Designing a nanobody against a tail assembly chaperone

Target, a tail assembly chaperone: MSNIISLDNVREEADRKFGAPVPVQIDKDTTVYLRNAMRLKKEARKEILKQLDVIKLFNAKPDEDATEADNDKMAAAVFKILGLAAGKDSKTLLDAIDDDVAIATEVLSRWLEETQAGEASSSED

Starting nanobody, numbered sequentially along the chain: QVQLVESGGGLVQTGDSLRLSCAASGRISINYALGWFRQAPGKERELVAAITVLDASTYYADFAKGRFTISRDNAKNMLYLRMSSLKPEDTAVYYCAALPARSIYSRTPTADYWGQGTQVTVSS

Co-folded model of the target and the binder:
Amino acid sequence: MSNIISLDNVREEADRKFGAPVPVQIDKDTTVYLRNAMRLKKEARKEILKQLDVIKLFNAKPDEDATEADNDKMAAAVFKILGLAAGKDSKTLLDAIDDDVAIATEVLSRWLEETQAGEASSSED
Amino acid sequence: QVQLVESGGGLVQTGDSLRLSCAASGRISINYALGWFRQAPGKERELVAAITVLDASTYYADFAKGRFTISRDNAKNMLYLRMSSLKPEDTAVYYCAALPARSIYSRTPTADYWGQGTQVTVSS
């Protein structure tokens, strides 16, 4: 009777230890989830890091030198990262964002803050 | 939506060190940087140093290299400027600022958000 592994209980413990999913409410009835970076597969994390490098290069290019192609690459990098973080929820999330790069960038910024906040806090003296 | 509050300014002597602090509130996009500008009397504001949100890449104006260090504590949302080997020429109002990262490398860097400024005075 007491040997049952409860996936809900195990998920709660993993969320406390490794970071909970970041919820994105796209309407009153629908919430999608971005996985915490500690919960992503190695391949997804590697690809996210690659796409963050694209954003870093974009950020290092002076405004007067940036082209529309540069803007397109940056936007694609943002959407790629969100898709990888959302996993199964990728299509639902990206459809709701509807190619709005400003909204996508804000969602990404919040995800990065949340997924790294636990590590920074735990390093306090 | 970004609020910036500086502290740590004051009167010091040539050769002294001083650390400026900036408490940031609100969201700062990954394509932004936090930075310090300064404005001496009768001069235009100039970028002193900046640190990018995404990867903490740093920029220093030529006059700051080797003497000033910018750093950020993401958990506390604090920006710091440690200034050493201060000279009378460093006398200015120092402003915490948030700017698009690409503005760091423009010919005339400027910011979207500004603090109220903190006075640094370096006496002979």
């Amino acid at each position: 009777m007491s040997n049952i592994i409860s996936l809900d209980n195990v998920r709660e413990e993993a969320d406390r230890k490794f970071g909970a999913p970041v919820p994105v409410q796209i309407d009153k009835d629908t919430t999608v989830y971005l996985r915490n970076a500690m919960r992503l597969k190695k391949e997804a994390r590697k690809e996210i890091l690659k796409q963050l490098d694209v954003i870093k290069l974009f950020n290092a290019k002076p405004d007067e030198d940036a082209t529309e192609a540069d803007n397109d690459k940056m936007a694609a990098a943002v959407f790629k990262i969100l898709g990888l973080a959302a996993g199964k929820d990728s299509k639902t999330l990206l459809d709701a964002i509807d190619d709005d790069v400003a909204i996508a960038t804000e969602v990404l910024s919040r995800w990065l803050e949340e997924t790294q906040a636990g590590e920074a806090s735990s390093s306090e003296d | 939506q970004v609020q910036l509050v500086e502290s740590g300014g004051g009167l010091v002597q040539t050769g002294d060190s001083l650390r400026l602090s900036c408490a940031a509130s609100g969201r700062i996009s990954i394509n932004y940087a936090l930075g310090w500008f300064r404005q001496a009397p009768g001069k235009e504001r100039e970028l002193v140093a900046a640190i990018t949100v995404l990867d903490a890449s740093t920029y220093y104006a030529d006059f700051a290299k080797g003497r000033f260090t910018i750093s950020r504590d993401n958990a506390k949302n604090m920006l710091y400027l440690r200034m050493s080997s201060l000279k009378p020429e460093d006398t200015a109002v120092y402003y915490c600022a948030a700017l698009p990262a690409r503005s760091i490398y423009s010919r005339t860097p400027t910011a979207d958000y500004w603090g109220q400024g903190t006075q640094v005075t370096v006496s002979s």

All structures and effects of sequence changes below were inferred by computation, not measured.

Step 1. With R27->K in CDR1, the binder was predicted to bind worse, and the starting sequence remained the working design. Arginine had rested against target R110 despite their shared positive charge, whereas the lysine variant could not be placed reliably. Since lysine keeps the charge, arginine's reach or flat guanidinium group may have mattered.

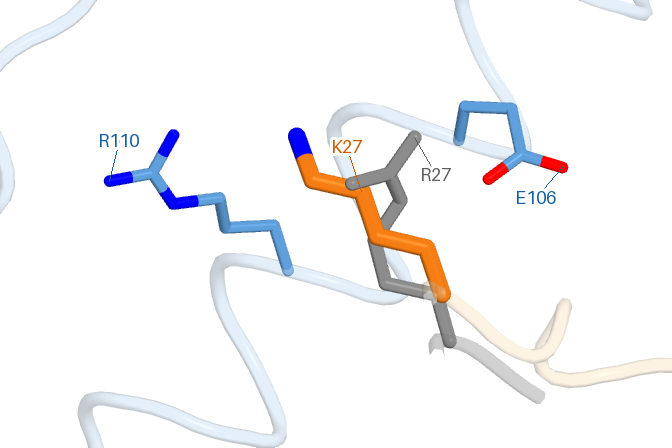
R27->K beside target E106 and R110, with the old side chain gray, the new one orange and target residues blue. Here and below, any dashes link polar atoms that lie close in one sampled model; the text counts only contacts that most of the models share.

Step 2. For the binder carrying I104->V and T108->R in CDR3, the modelled association was favored over the working design, and both replacements were kept. Neither position held a consistent contact with the target before or after, so the contacts explain neither the gain nor which replacement produced it.

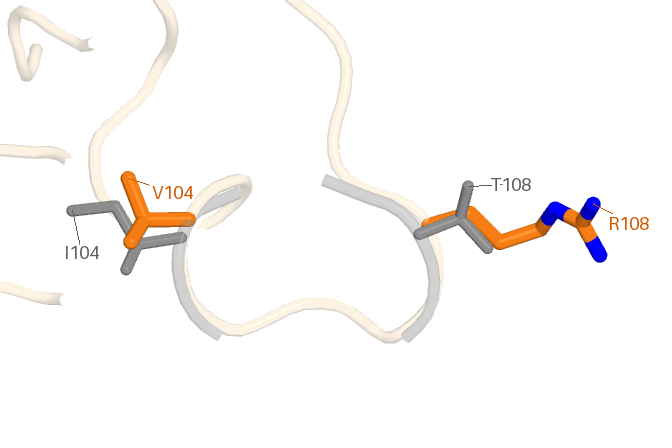
I104->V and T108->R, with no target residue near enough to draw.

Step 3. The interaction made by the N31->S variant, in CDR1, was predicted to lose much of its strength, and the replacement was dropped. Asparagine had only grazed target I55, N59, M74 and T105, and with serine no dependable binding geometry emerged. A shorter polar side chain probably left this partly hydrophobic patch even less well filled.

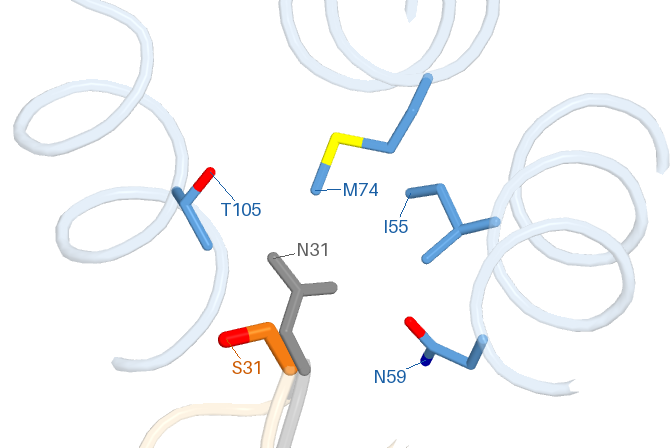
N31->S with target I55, N59, M74 and T105.

Step 4. Owing to Y105->N in CDR3, the modelled complex strengthened, and this variant became the working design. Tyrosine had lain against target A60 and P62, which the smaller asparagine only brushed. Reduced contact does not itself explain a gain, though the ring may have constrained how CDR3 settled there.

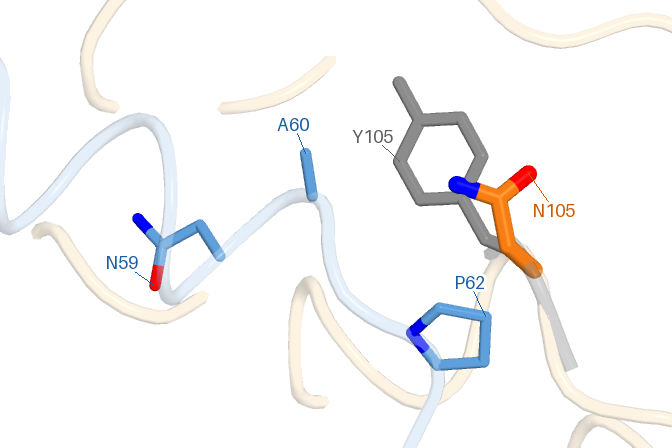
Y105->N with target N59, A60 and P62.

Step 5. A101->V with S103->E, both in CDR3, left the nanobody a much weaker predicted binder, and neither was kept. Alanine had sat against target N59 and serine had skimmed target D63, but the variant's placement was uncertain. Valine may have crowded N59, or glutamate may have been repelled by D63; the effects could not be separated.

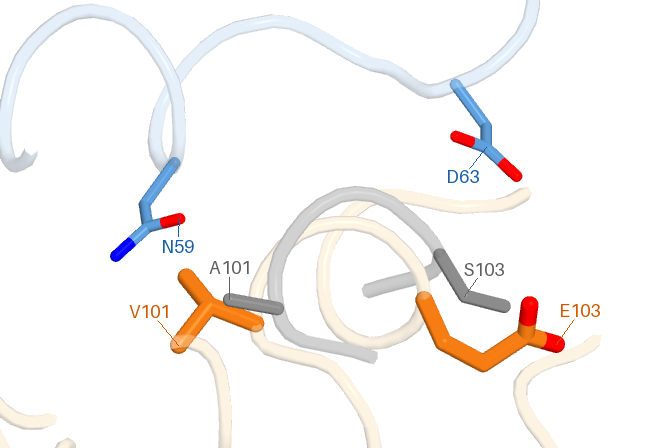
A101->V and S103->E with target N59 and D63.

Step 6. Variant R102->I, in CDR3, behaved as a severely compromised binder in the prediction and was discarded. Arginine had packed against target F58, N59, K61 and D63, formed a salt bridge with D63, and made backbone-to-backbone hydrogen bonds with N59 and D63. With isoleucine the model found no reliable arrangement. A short, branched, uncharged residue cannot form that salt bridge, and its arrival probably unseated the loop.

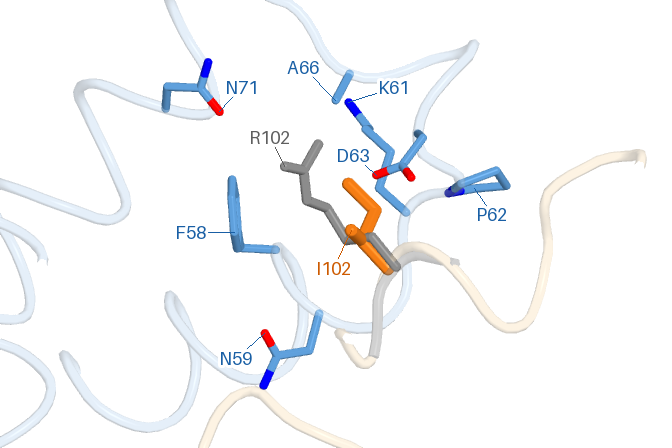
R102->I laid onto the earlier design's pose, with target F58, N59, K61, P62, D63, A66 and N71.

Step 7. With S29->H in CDR1, the binder was expected to bind far worse, so serine stayed. It had made only glancing contact with target T105 and S109, yet the histidine variant could not be positioned with confidence. There may have been too little room for a ring beside this target helix.

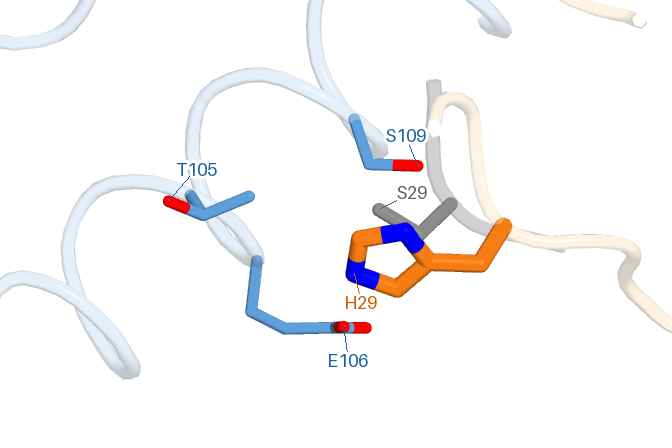
S29->H with target T105, E106 and S109.

Step 8. For the binder carrying N31->L, the computed association was strongly favored, and leucine entered the working design. Where asparagine had loosely approached target I55, N59, M74 and T105, leucine packed against F58, M74 and T105. The two residues are similar in size, so the gain plausibly came from presenting hydrocarbon, in place of a polar amide, to the target's phenylalanine and methionine.

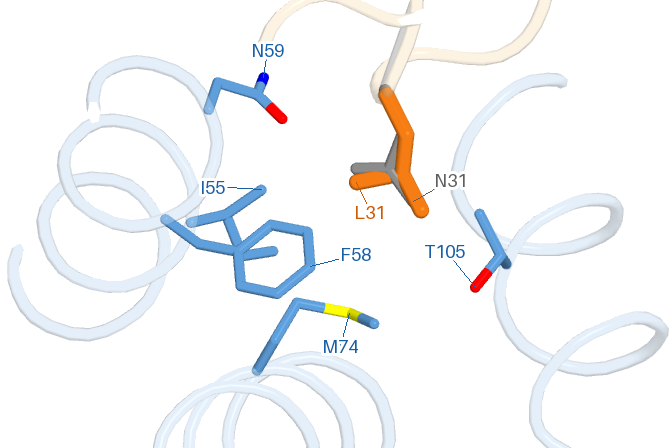
N31->L with target I55, F58, N59, M74 and T105.

Step 9. The P100->R variant, in CDR3, roughly kept the predicted strength of the working design and was not adopted. Proline had made no lasting contact. Arginine formed a salt bridge with target D63, while binder S106 gained hydrogen bonds to target E64 and the D63 backbone. Perhaps the cost of shedding water, or of losing proline's rigidity, offset these polar additions.

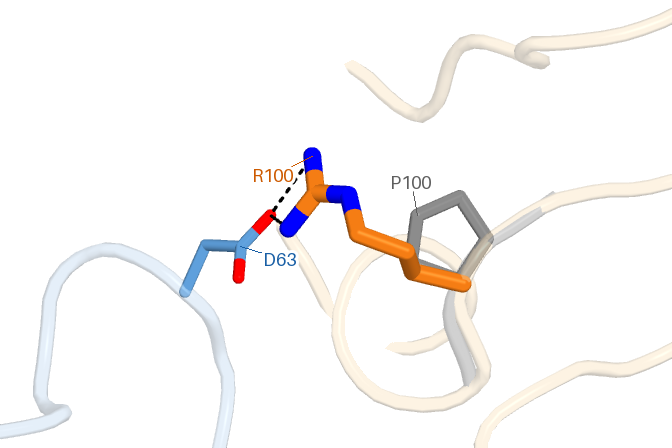
P100->R with target D63.

Step 10. Owing to L31->Y, the modelled complex weakened, and leucine was retained. Tyrosine still packed on target F58, M74 and T105, added contact with I55 and hydrogen-bonded to T105. However, binder I30 shifted onto T105, losing its packing on target I55 and L112 and its backbone hydrogen bond to S109. The larger ring seems to have gained its contacts at its neighbor's expense.

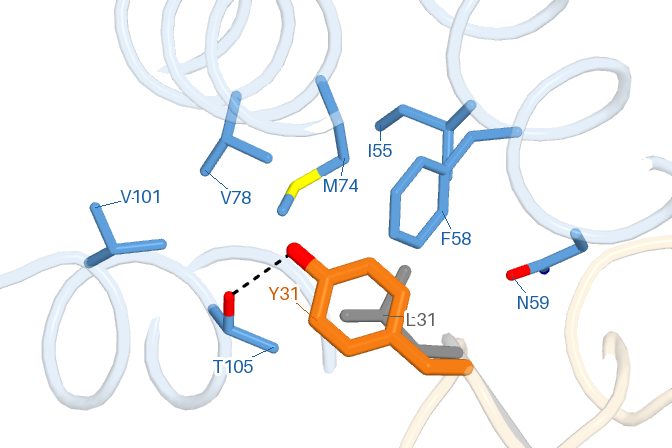
L31->Y with target I55, F58, N59, M74, V78, V101 and T105.

Step 11. S106->L in CDR3 left the nanobody a far weaker predicted binder and was rejected. Serine had lightly touched target P62, D63 and E64. Leucine packed on E64, but the backbone hydrogen bonds linking binder R102 to target N59 and binder R107 to target E64 disappeared. Its bulk probably pushed CDR3 out of alignment.

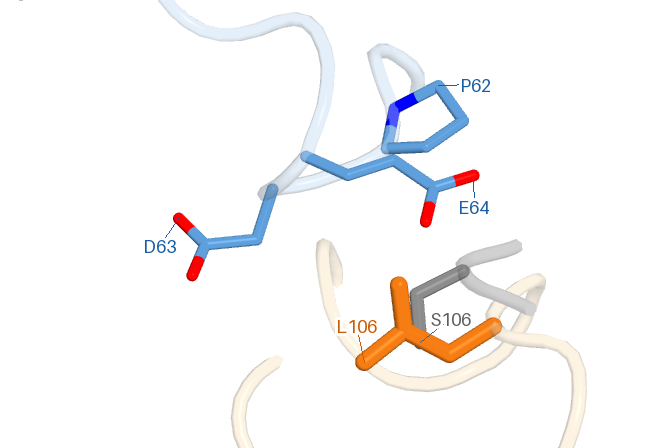
S106->L with target P62, D63 and E64.

Step 12. Variant T58->N, in CDR2, behaved in the model much like the working design, which stayed unchanged. Neither residue engaged the target consistently, as suits a neutral exchange of small polar side chains.

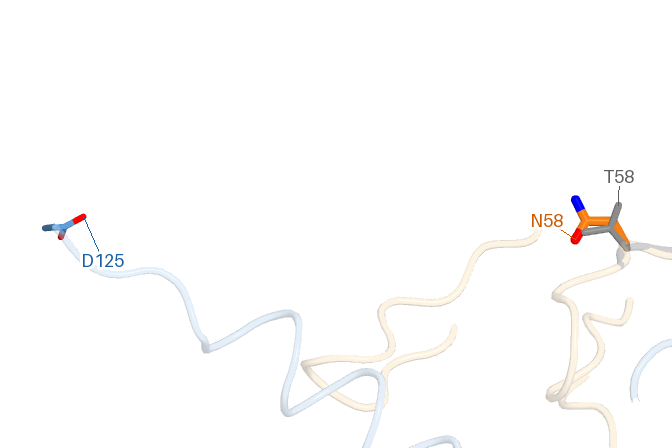
T58->N with target D125.

Step 13. With V53->T in CDR2 and S106->R in CDR3, the binder was predicted to bind worse, and both were dropped. T53 just reached target A120, where valine had made no regular contact. R106 replaced serine's light touches with packing and a salt bridge on target D63. Yet the same backbone hydrogen bonds vanished as in step 11, and binder R102 lost its packing on target K61. The repetition suggests that bulk at 106 was harmful, although V53->T may have contributed.

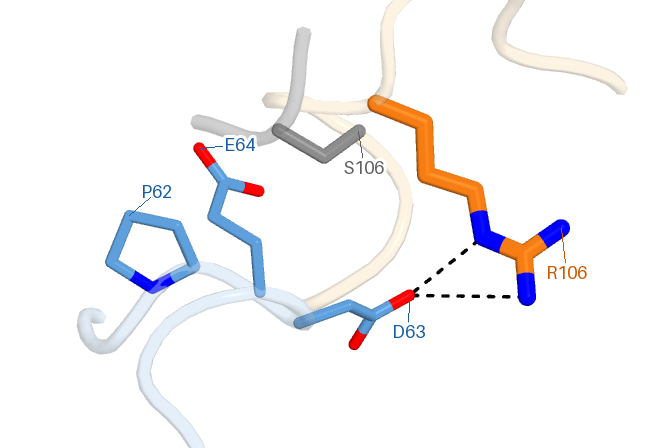
S106->R with target P62, D63 and E64.

Step 14. For the binder carrying L31->P, the modelled association was strongly disfavored, so leucine stayed. Proline kept contact with target T105 but lost F58 and M74, probably because its compact ring could not reach them. New hydrogen bonds from binder S29 to target S109 and binder S106 to target E64 apparently did not compensate.

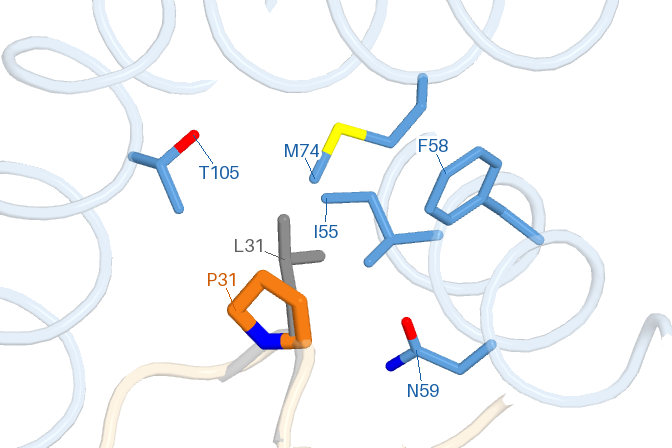
L31->P with target I55, F58, N59, M74 and T105.

Step 15. The variant with L31->N and, in CDR2, A56->G lost much of its predicted strength and was not kept. Position 31 returned from packing on target F58, M74 and T105 to grazing I55, N59, M74 and T105, while position 56 had no stable contact as either residue. Reversing step 8 could account for the loss, leaving the effect of A56->G unknown.

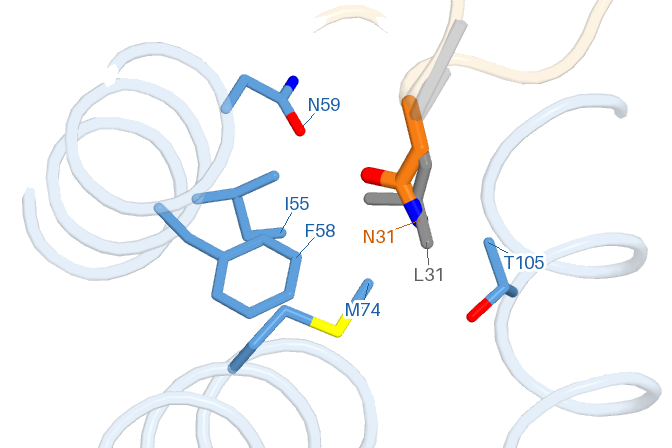
L31->N with target I55, F58, N59, M74 and T105.

The best design overall came from step 8 and carried N31->L, I104->V, Y105->N and T108->R. It had a confidently modelled interface and was predicted to bind far better than the start.

Final sequence: QVQLVESGGGLVQTGDSLRLSCAASGRISILYALGWFRQAPGKERELVAAITVLDASTYYADFAKGRFTISRDNAKNMLYLRMSSLKPEDTAVYYCAALPARSVNSRRPTADYWGQGTQVTVSS

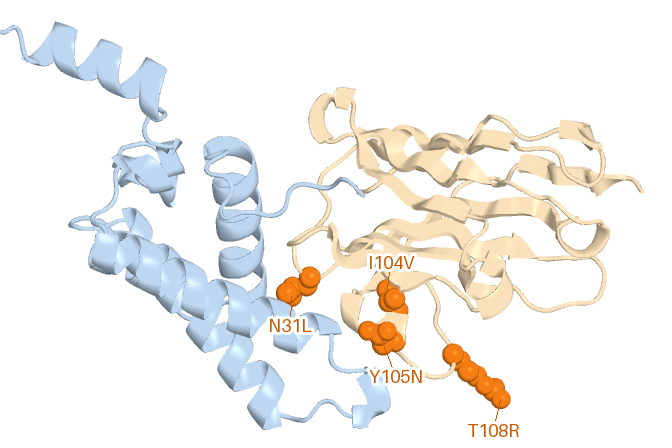
The whole final complex, with the target pale blue, the binder pale orange and side chains that differ from the start as orange spheres.

Against this target, the predictions favor hydrophobic packing on the helices and positive charge at the acidic D63 and E64. In CDR1, binder I30 packed on target I55, L108, S109 and L112, while position 31 did best with a medium-sized aliphatic residue, leucine, against F58, M74 and T105. Arginine was preferred to lysine at binder position 27, where it lay on target R110 and formed a salt bridge with E113 in the final model. In CDR2, L54 and D55, neither of them varied, rested on target K56, with L54 also on I55. In CDR3, binder R102 and the unvaried R107 paired with target D63 and E64 through salt bridges and backbone hydrogen bonds.

The predictions also favor small residues at binder positions 29 and 106, asparagine over tyrosine at 105 and, less certainly, keeping A101 and S103. They argue against removing R102, against polar residues, proline or tyrosine at 31, and against adding contacts at the cost of the backbone hydrogen bonds already in place.